# Side-chain edits to a helical minibinder against an ASCH domain

The site on this ASCH domain-containing protein from an Elusimicrobiota bacterium posed a mixed chemical problem: a binder had to cover a nonpolar helical face while accommodating the acidic, basic and polar groups around it. All structures and binding outcomes described here were computed, not measured.

Target sequence: MSASPLRPYRIGWYGDDGLGERLIQSVLSGRKTATAAPSYDPQEGAEGELLSLVDKGGKARGTLRITAVEFRPFSSFDEALAAKLGAPLADIKAMTSFANSRPIGPDEEMRVTYFELVP

Starting binder, 83 residues: SKREYENDEILRELEEKLEKLKDELENQPPSPEELARILDALKEIKNSLIRFVGRTQIDSPEFQSAAELFFEAMEILRKKQRQ

Co-folded model of the target and the binder:
Amino acid sequence: MSASPLRPYRIGWYGDDGLGERLIQSVLSGRKTATAAPSYDPQEGAEGELLSLVDKGGKARGTLRITAVEFRPFSSFDEALAAKLGAPLADIKAMTSFANSRPIGPDEEMRVTYFELVP
Amino acid sequence: SKREYENDEILRELEEKLEKLKDELENQPPSPEELARILDALKEIKNSLIRFVGRTQIDSPEFQSAAELFFEAMEILRKKQRQ
């Protein structure tokens, strides 16, 4: 009873109609290796940090290691990044606006967090 | 197709709900309890709209109209919460 639990890291909080679970399955399969949010989003991770991937109910689904963090404008998102985010670029642009409940414009400063599953 | 027809009907229903929620926000000073209820309703509508992302529906006029109404309702709600 000596180890502190890893800090939770949530993916897929758009709703409970299956999208969140699909995003988590994409992480668990290795298809999704990044997540993006506006730079002001409070859920941060530091390069090298281990985090507990949690679903909507807070259940631990795996362990992530943050491998890089970068900041870039939303307009700079391309298909290569979208692939790491786990969806086509057009879908990423729509999903980002819905996730934030506002249209996200091309000049929005985005934080892109890269990660890998830890066995 | 039947699936496309059903999707259009769902989107029209969501638009109707959104218009009603916008009216509630704009035509009366909502109580904190009413704002919370409206926020919850908007979150459910968001969840319904997200189902159309990834099905190549984002270009449809029906989806775009519903999405615009959703973002407008959220902006009105955010302004009311700041008052």
């Amino acid at each position: 009873m000596s180890a502190s639990p890893l800090r939770p890291y949530r993916i897929g909080w758009y709703g409970d109609d299956g999208l969140g679970e699909r995003l988590i399955q994409s992480v668990l399969s290795g298809r999704k290796t990044a997540t993006a949010a506006p730079s002001y989003d409070p859920q941060e991770g530091a390069e090298g940090e281990l985090l507990s991937l949690v679903d909507k109910g807070g259940k631990a689904r795996g362990t992530l290691r943050i491998t890089a963090v970068e900041f870039r404008p939303f307009s700079s998102f391309d298909e290569a990044l979208a692939a790491k985010l786990g969806a086509p670029l057009a879908d990423i642009k729509a999903m980002t606006s819905f996730a934030n409940s506002r249209p996200i414009g091309p000049d929005e400063e985005m934080r892109v967090t890269y990660f890998e599953l830890v066995p | 197709s039947k699936r496309e027809y059903e999707n259009d009907e769902i989107l029209r229903e969501l638009e109707e709900k959104l218009e009603k929620l916008k009216d509630e926000l704009e035509n009366q000073p909502p109580s904190p309890e009413e704002l919370a209820r409206i926020l919850d309703a908007l979150k459910e509508i968001k969840n319904s709209l997200i189902r159309f992302v990834g099905r190549t529906q984002i270009d449809s006029p029906e989806f775009q109209s519903a999405a615009e109404l959703f973002f407008e309702a959220m902006e009105i709600l955010r302004k009311k919460q700041r008052q």

In the starting model, binder L49, I50 and V53 (helix 2) and F63, F70 and F71 (helix 3) surrounded target F98. At the edges, binder K46 and R78 hydrogen-bonded to target S101, and binder R51 formed a salt bridge with target D17. Each design was made from the running best, initially this binder. All edits refer to the binder.

## 1. Design N47W+F63V+F70H+F71Q

Relative to the running best, N47W+F63V+F70H+F71Q was predicted to strongly disfavor complex formation. No reliable binding mode emerged. The three helix 3 phenylalanines had all touched target F98, and smaller or more polar replacements plausibly weakened that nonpolar cluster. The tryptophan also added bulk beside target G15.

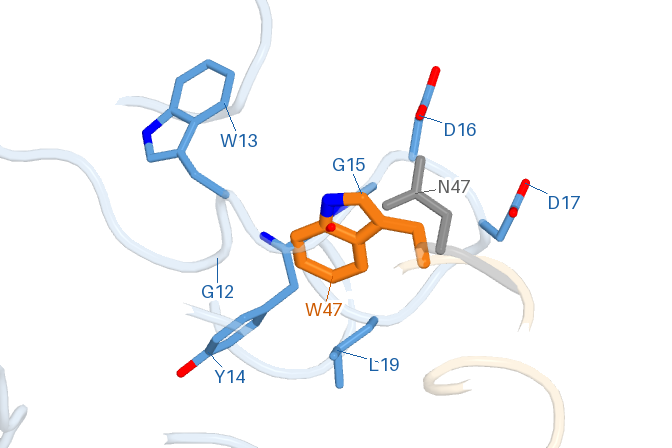
N47W near target G15 and D16, overlaid on the earlier pose, with the old side chain gray, the new one orange and target residues blue. Here and below, any dashes link polar atoms that lie close in one sampled model; the description keeps to bonds found in a majority of the models.

## 2. Design D23E+R55Y+I58V+F70Y

With D23E+R55Y+I58V+F70Y, predicted binding deteriorated. Positions 23 and 55 made no persistent target contact before or after, while V58, in the binder's loop, added target A94 to its contact with A90. Y70 kept target F98 but lost S101, as did binder K46 and M74. The added hydroxyl may have disturbed that edge.

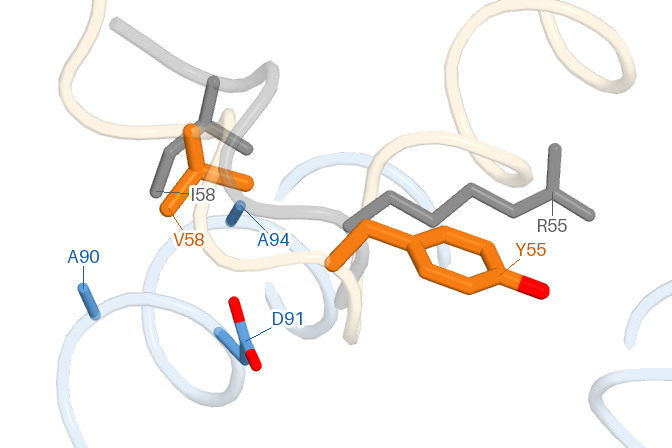
I58V and R55Y with target A90, D91 and A94.

## 3. Design L49I+V53I+I58V

Modelled affinity following L49I+V53I+I58V increased, and this design became the running best. I49 still lay against target F98. I53 retained target D91, A94 and M95, gave up F98 and gained a backbone hydrogen bond to R22. V58 again reached target A90 and A94. These conservative exchanges may have refined the fit against the target helix, although binder R55 now approached the like-charged target R22.

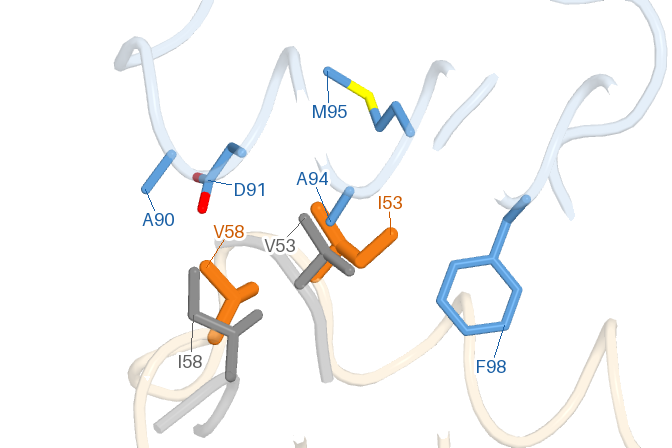
V53I and I58V with target A90, D91, A94, M95 and F98.

## 4. Design R55T+F63Y+F70W+F71M

The computed reading of R55T+F63Y+F70W+F71M was a large loss in affinity, and the binder could not be placed with confidence. T55 removed the positive charge near target R22, but any benefit was apparently outweighed by reshaping the three rings around target F98.

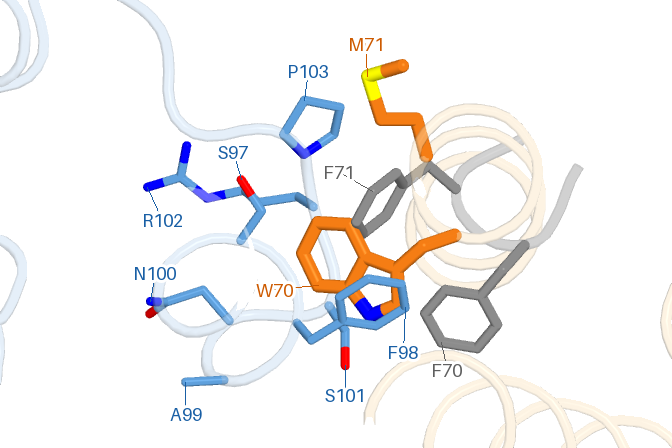
F71M and F70W, overlaid on the earlier pose, near target F98, S101 and P103.

## 5. Design K46L+N47V+F63I

K46L+N47V+F63I appeared to strongly disfavor the modelled complex, leaving its geometry uncertain. Leucine could not reproduce the hydrogen bond from binder K46 to target S101, and isoleucine removed a ring from beside target F98. Binder N47 had only grazed target D16.

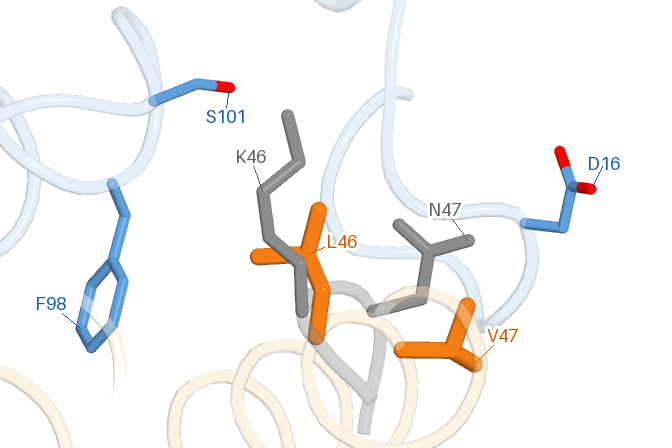
K46L and N47V with target D16, F98 and S101.

## 6. Design N47H+I53Y+A67K

With N47H+I53Y+A67K, predicted binding fell sharply despite new contacts. H47 lay against target Y14, G15 and D16, Y53 hydrogen-bonded to target D91, and K67, like the alanine before it, touched target F98. However, binder V58 lost target A90 and A94, and binder R78 neared the like-charged target R102. The tyrosine may have displaced the binder's loop, and a lysine charge probably suited the nonpolar cluster poorly.

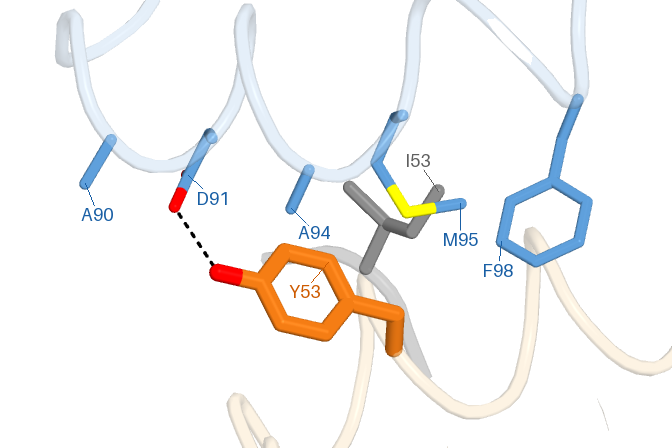
I53Y with target D91, A94 and M95.

## 7. Design K46F+V58E+F63W

Expected affinity following K46F+V58E+F63W decreased greatly, and no dependable pose was found. Position 58 had rested on target A90 and A94, where a glutamate might be repelled by neighboring D91. F46 could not hydrogen-bond to target S101, and W63 may have crowded target F98.

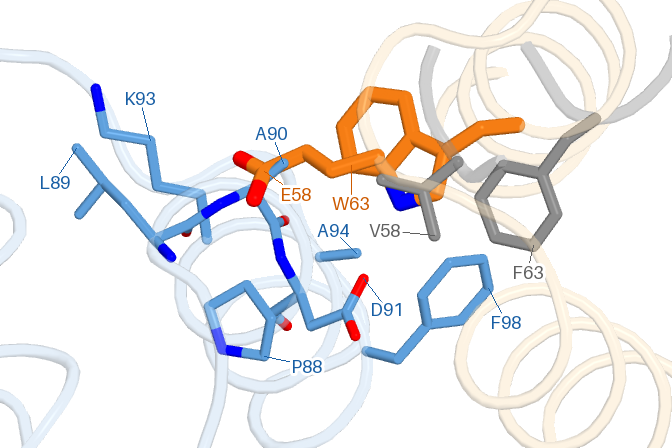
V58E and F63W, overlaid on the earlier pose, near target D91, A94 and F98.

## 8. Design I49E+V58P+F71W

For I49E+V58P+F71W, the prediction was a large loss in affinity, with the complex left ill-defined. Binder I49 had touched target F98, where burying a carboxylate would be costly. Proline constrained the loop, and tryptophan enlarged a ring that had already fitted against target S97, F98 and S101–P103.

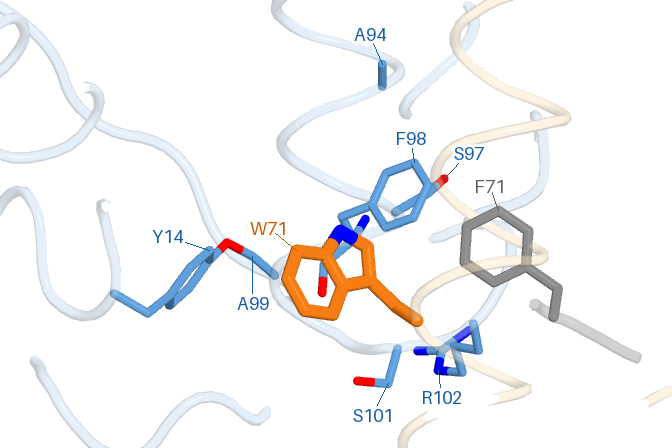
F71W, overlaid on the earlier pose, near target S97, F98, S101 and R102.

## 9. Design K46E+I49V+F63L+F70A

K46E+I49V+F63L+F70A was predicted to strongly disfavor complex formation and gave no trustworthy arrangement. Three side chains bordering target F98 shrank together, probably leaving it poorly enclosed, while the lysine that had donated a hydrogen bond to target S101 became an acid.

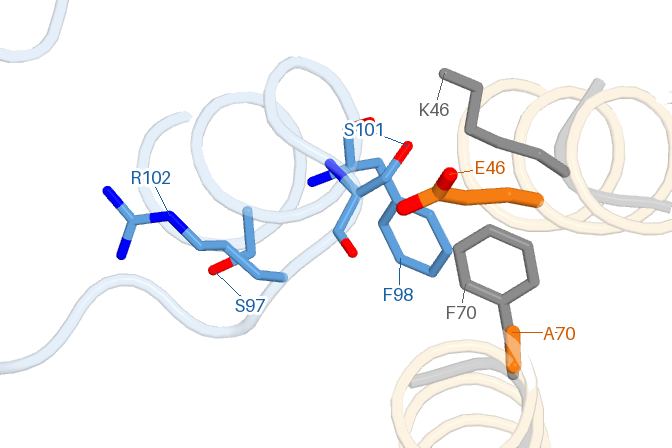
K46E and F70A, overlaid on the earlier pose, near target F98 and S101.

## 10. Design R51K+F63W+R78E

With R51K+F63W+R78E, computed binding deteriorated severely, and the binder's position was unresolved. Lysine could in principle have kept the salt bridge to target D17. Glutamate, however, could not donate the hydrogen bond that binder R78 had made to the target S101 backbone, and W63 again added bulk beside target F98.

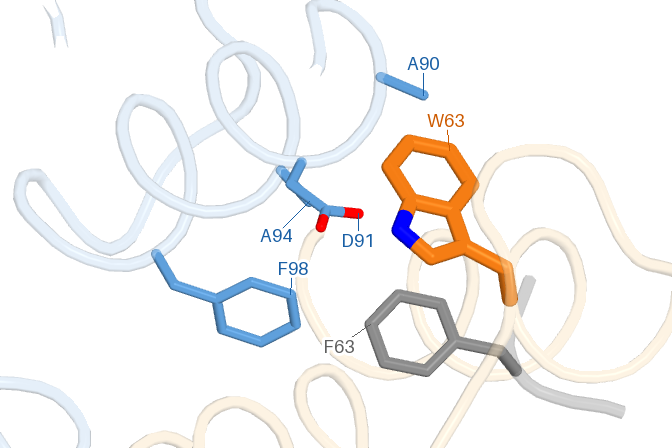
F63W, overlaid on the earlier pose, near target A94 and F98.

## 11. Design I49D+F63W+F71W

Predicted affinity following I49D+F63W+F71W decreased steeply, without a credible bound structure. All three original side chains had contacted target F98. Surrounding it with an acid and two larger rings plausibly spoiled both polarity and shape.

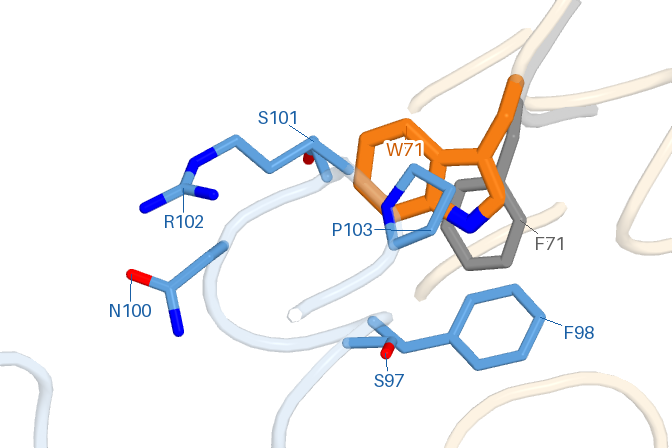
F71W, overlaid on the earlier pose, near target F98, S101 and P103.

## 12. Design Y5E+N7I+E44K+I50M

The computed reading of Y5E+N7I+E44K+I50M was a gain in affinity, making it the running best. Positions 5 and 7 (helix 1) and 44 (helix 2) had no lasting target contact in either form. M50 kept the isoleucine's contacts with target Y14, L19 and F98 and added M95 and A99. Its longer, flexible side chain may have filled this nonpolar recess better, although it was not tested alone.

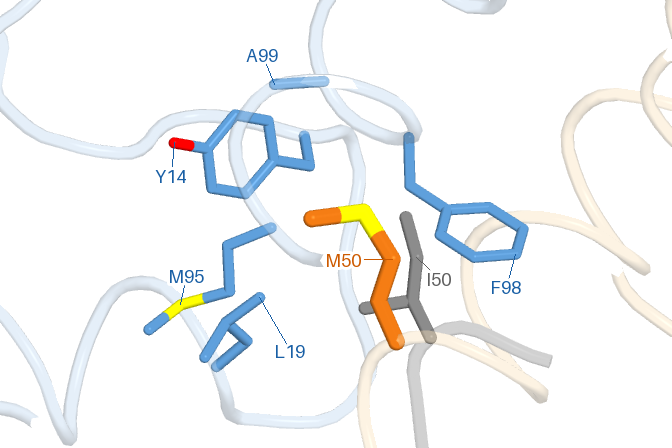
I50M with target Y14, L19, M95, F98 and A99.

## 13. Design I49F+I53M+F63I+F70M

I49F+I53M+F63I+F70M appeared to strongly disfavor the predicted complex, and no convincing pose remained. The original residues had covered target F98 and, from position 53, target D91, A94 and M95. Every replacement was nonpolar, suggesting that this surface required particular shapes as well as hydrophobicity.

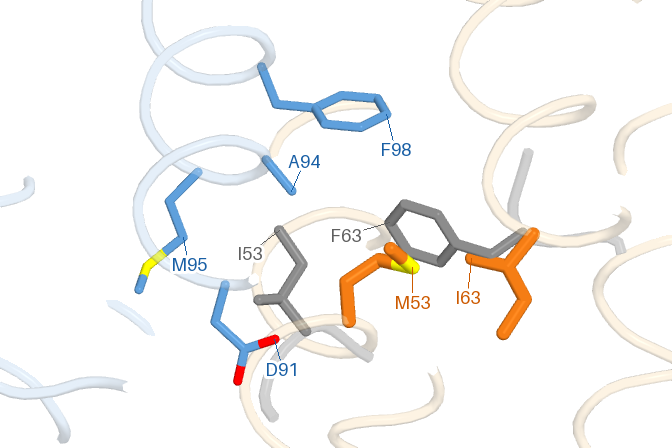
I53M and F63I, overlaid on the earlier pose, near target A94, M95 and F98.

## 14. Design E9K+E24K+V58K

With E9K+E24K+V58K, predicted binding improved, and the design became the running best. The two helix 1 positions stayed clear of the target. K58 preserved the valine's contacts with target A90 and A94 and added a salt bridge to D91, a plausible source of the gain. Binder K46 and N47 acquired hydrogen bonds to the backbones of target A99 and D16, respectively, while binder M50 lost target L19 and A99.

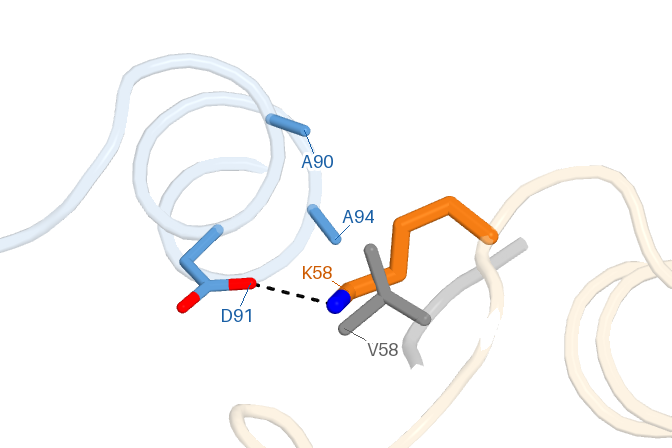
V58K with target A90, D91 and A94.

## 15. Design M50V+K58Y+F63P+A67M

Modelled affinity following M50V+K58Y+F63P+A67M decreased greatly, with no reliable placement. Valine shortened the side chain that had reached target W13, M95 and F98, and tyrosine could not form the salt bridge to target D91. Beside target F98, proline may have distorted helix 3 and methionine overfilled the alanine's space.

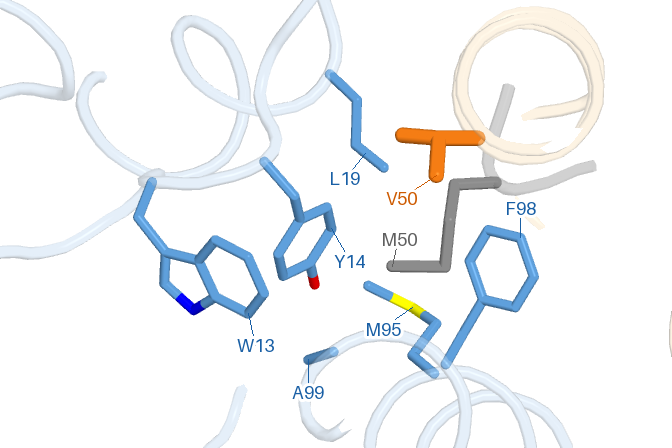
M50V near target W13, M95 and F98.

## 16. Design I10K+Q28R+I49V+K58V

For I10K+Q28R+I49V+K58V, the prediction was a loss in affinity. Positions 10 and 28 remained away from the interface, and V49 still touched target F98. V58 kept target A90 and A94 but forfeited the D91 salt bridge. Binder N47 lost its hydrogen bonds to target D16 and D17, although binder M50 regained target L19 and A99. The result supported a role for K58 without isolating it.

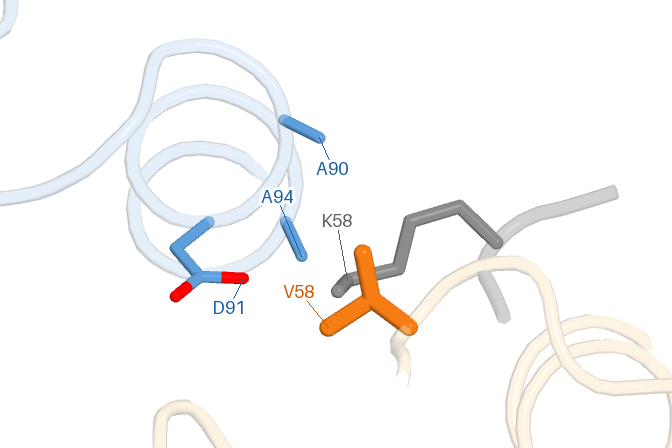
K58V with target A90, D91 and A94.

## 17. Design N47F+I53W+R78Q

N47F+I53W+R78Q was predicted to strongly disfavor complex formation and yielded no well-defined structure. Phenylalanine lacked the amide with which binder N47 could hydrogen-bond to the target's D16–D17 loop. Tryptophan was probably too large for the space against target A94, M95 and F98, and glutamine may not have reached the target S101 backbone as R78 had.

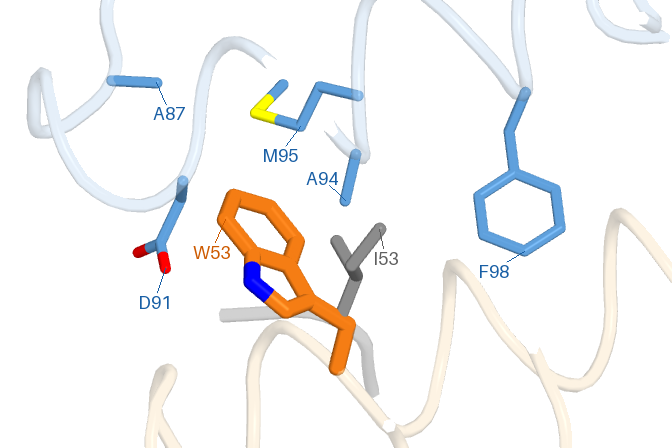
I53W near target A94, M95 and F98.

## What the predictions favored

Design 14 was the best overall, with a confidently modelled interface and far better predicted binding than the start. It carried Y5E+N7I+E9K+E24K+E44K+L49I+I50M+V53I+I58K.

Final sequence: SKREEEIDKILRELEEKLEKLKDKLENQPPSPEELARILDALKKIKNSIMRFIGRTQKDSPEFQSAAELFFEAMEILRKKQRQ

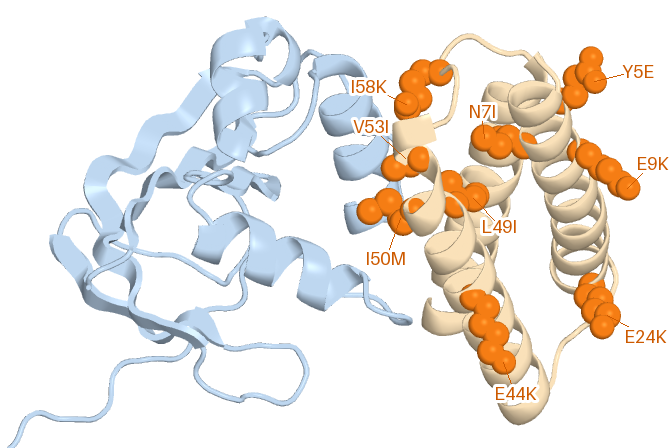
The final complex, with the target pale blue, the binder pale orange and side chains that differ from the start as orange spheres.

The predictions favored a close nonpolar enclosure of target F98: phenylalanines at binder 63, 70 and 71, alanine at 67, isoleucines at 49 and 53, and methionine at 50, which also reached target W13 and M95.

Around this core, they favored complementary polar groups. Binder K58 paired with target D91, binder N47 and R51 hydrogen-bonded to the target's acidic D16–D17 loop, and binder K46 and R78 secured target S101 and its nearby backbone.

Changes to avoid included replacing the three phenylalanines, placing acids at 49 or 58, installing large aromatics at 47 or 53, and removing the hydrogen-bond donors at 46 and 78. Because edits always came in groups, these preferences were inferred from patterns across designs rather than established for single positions.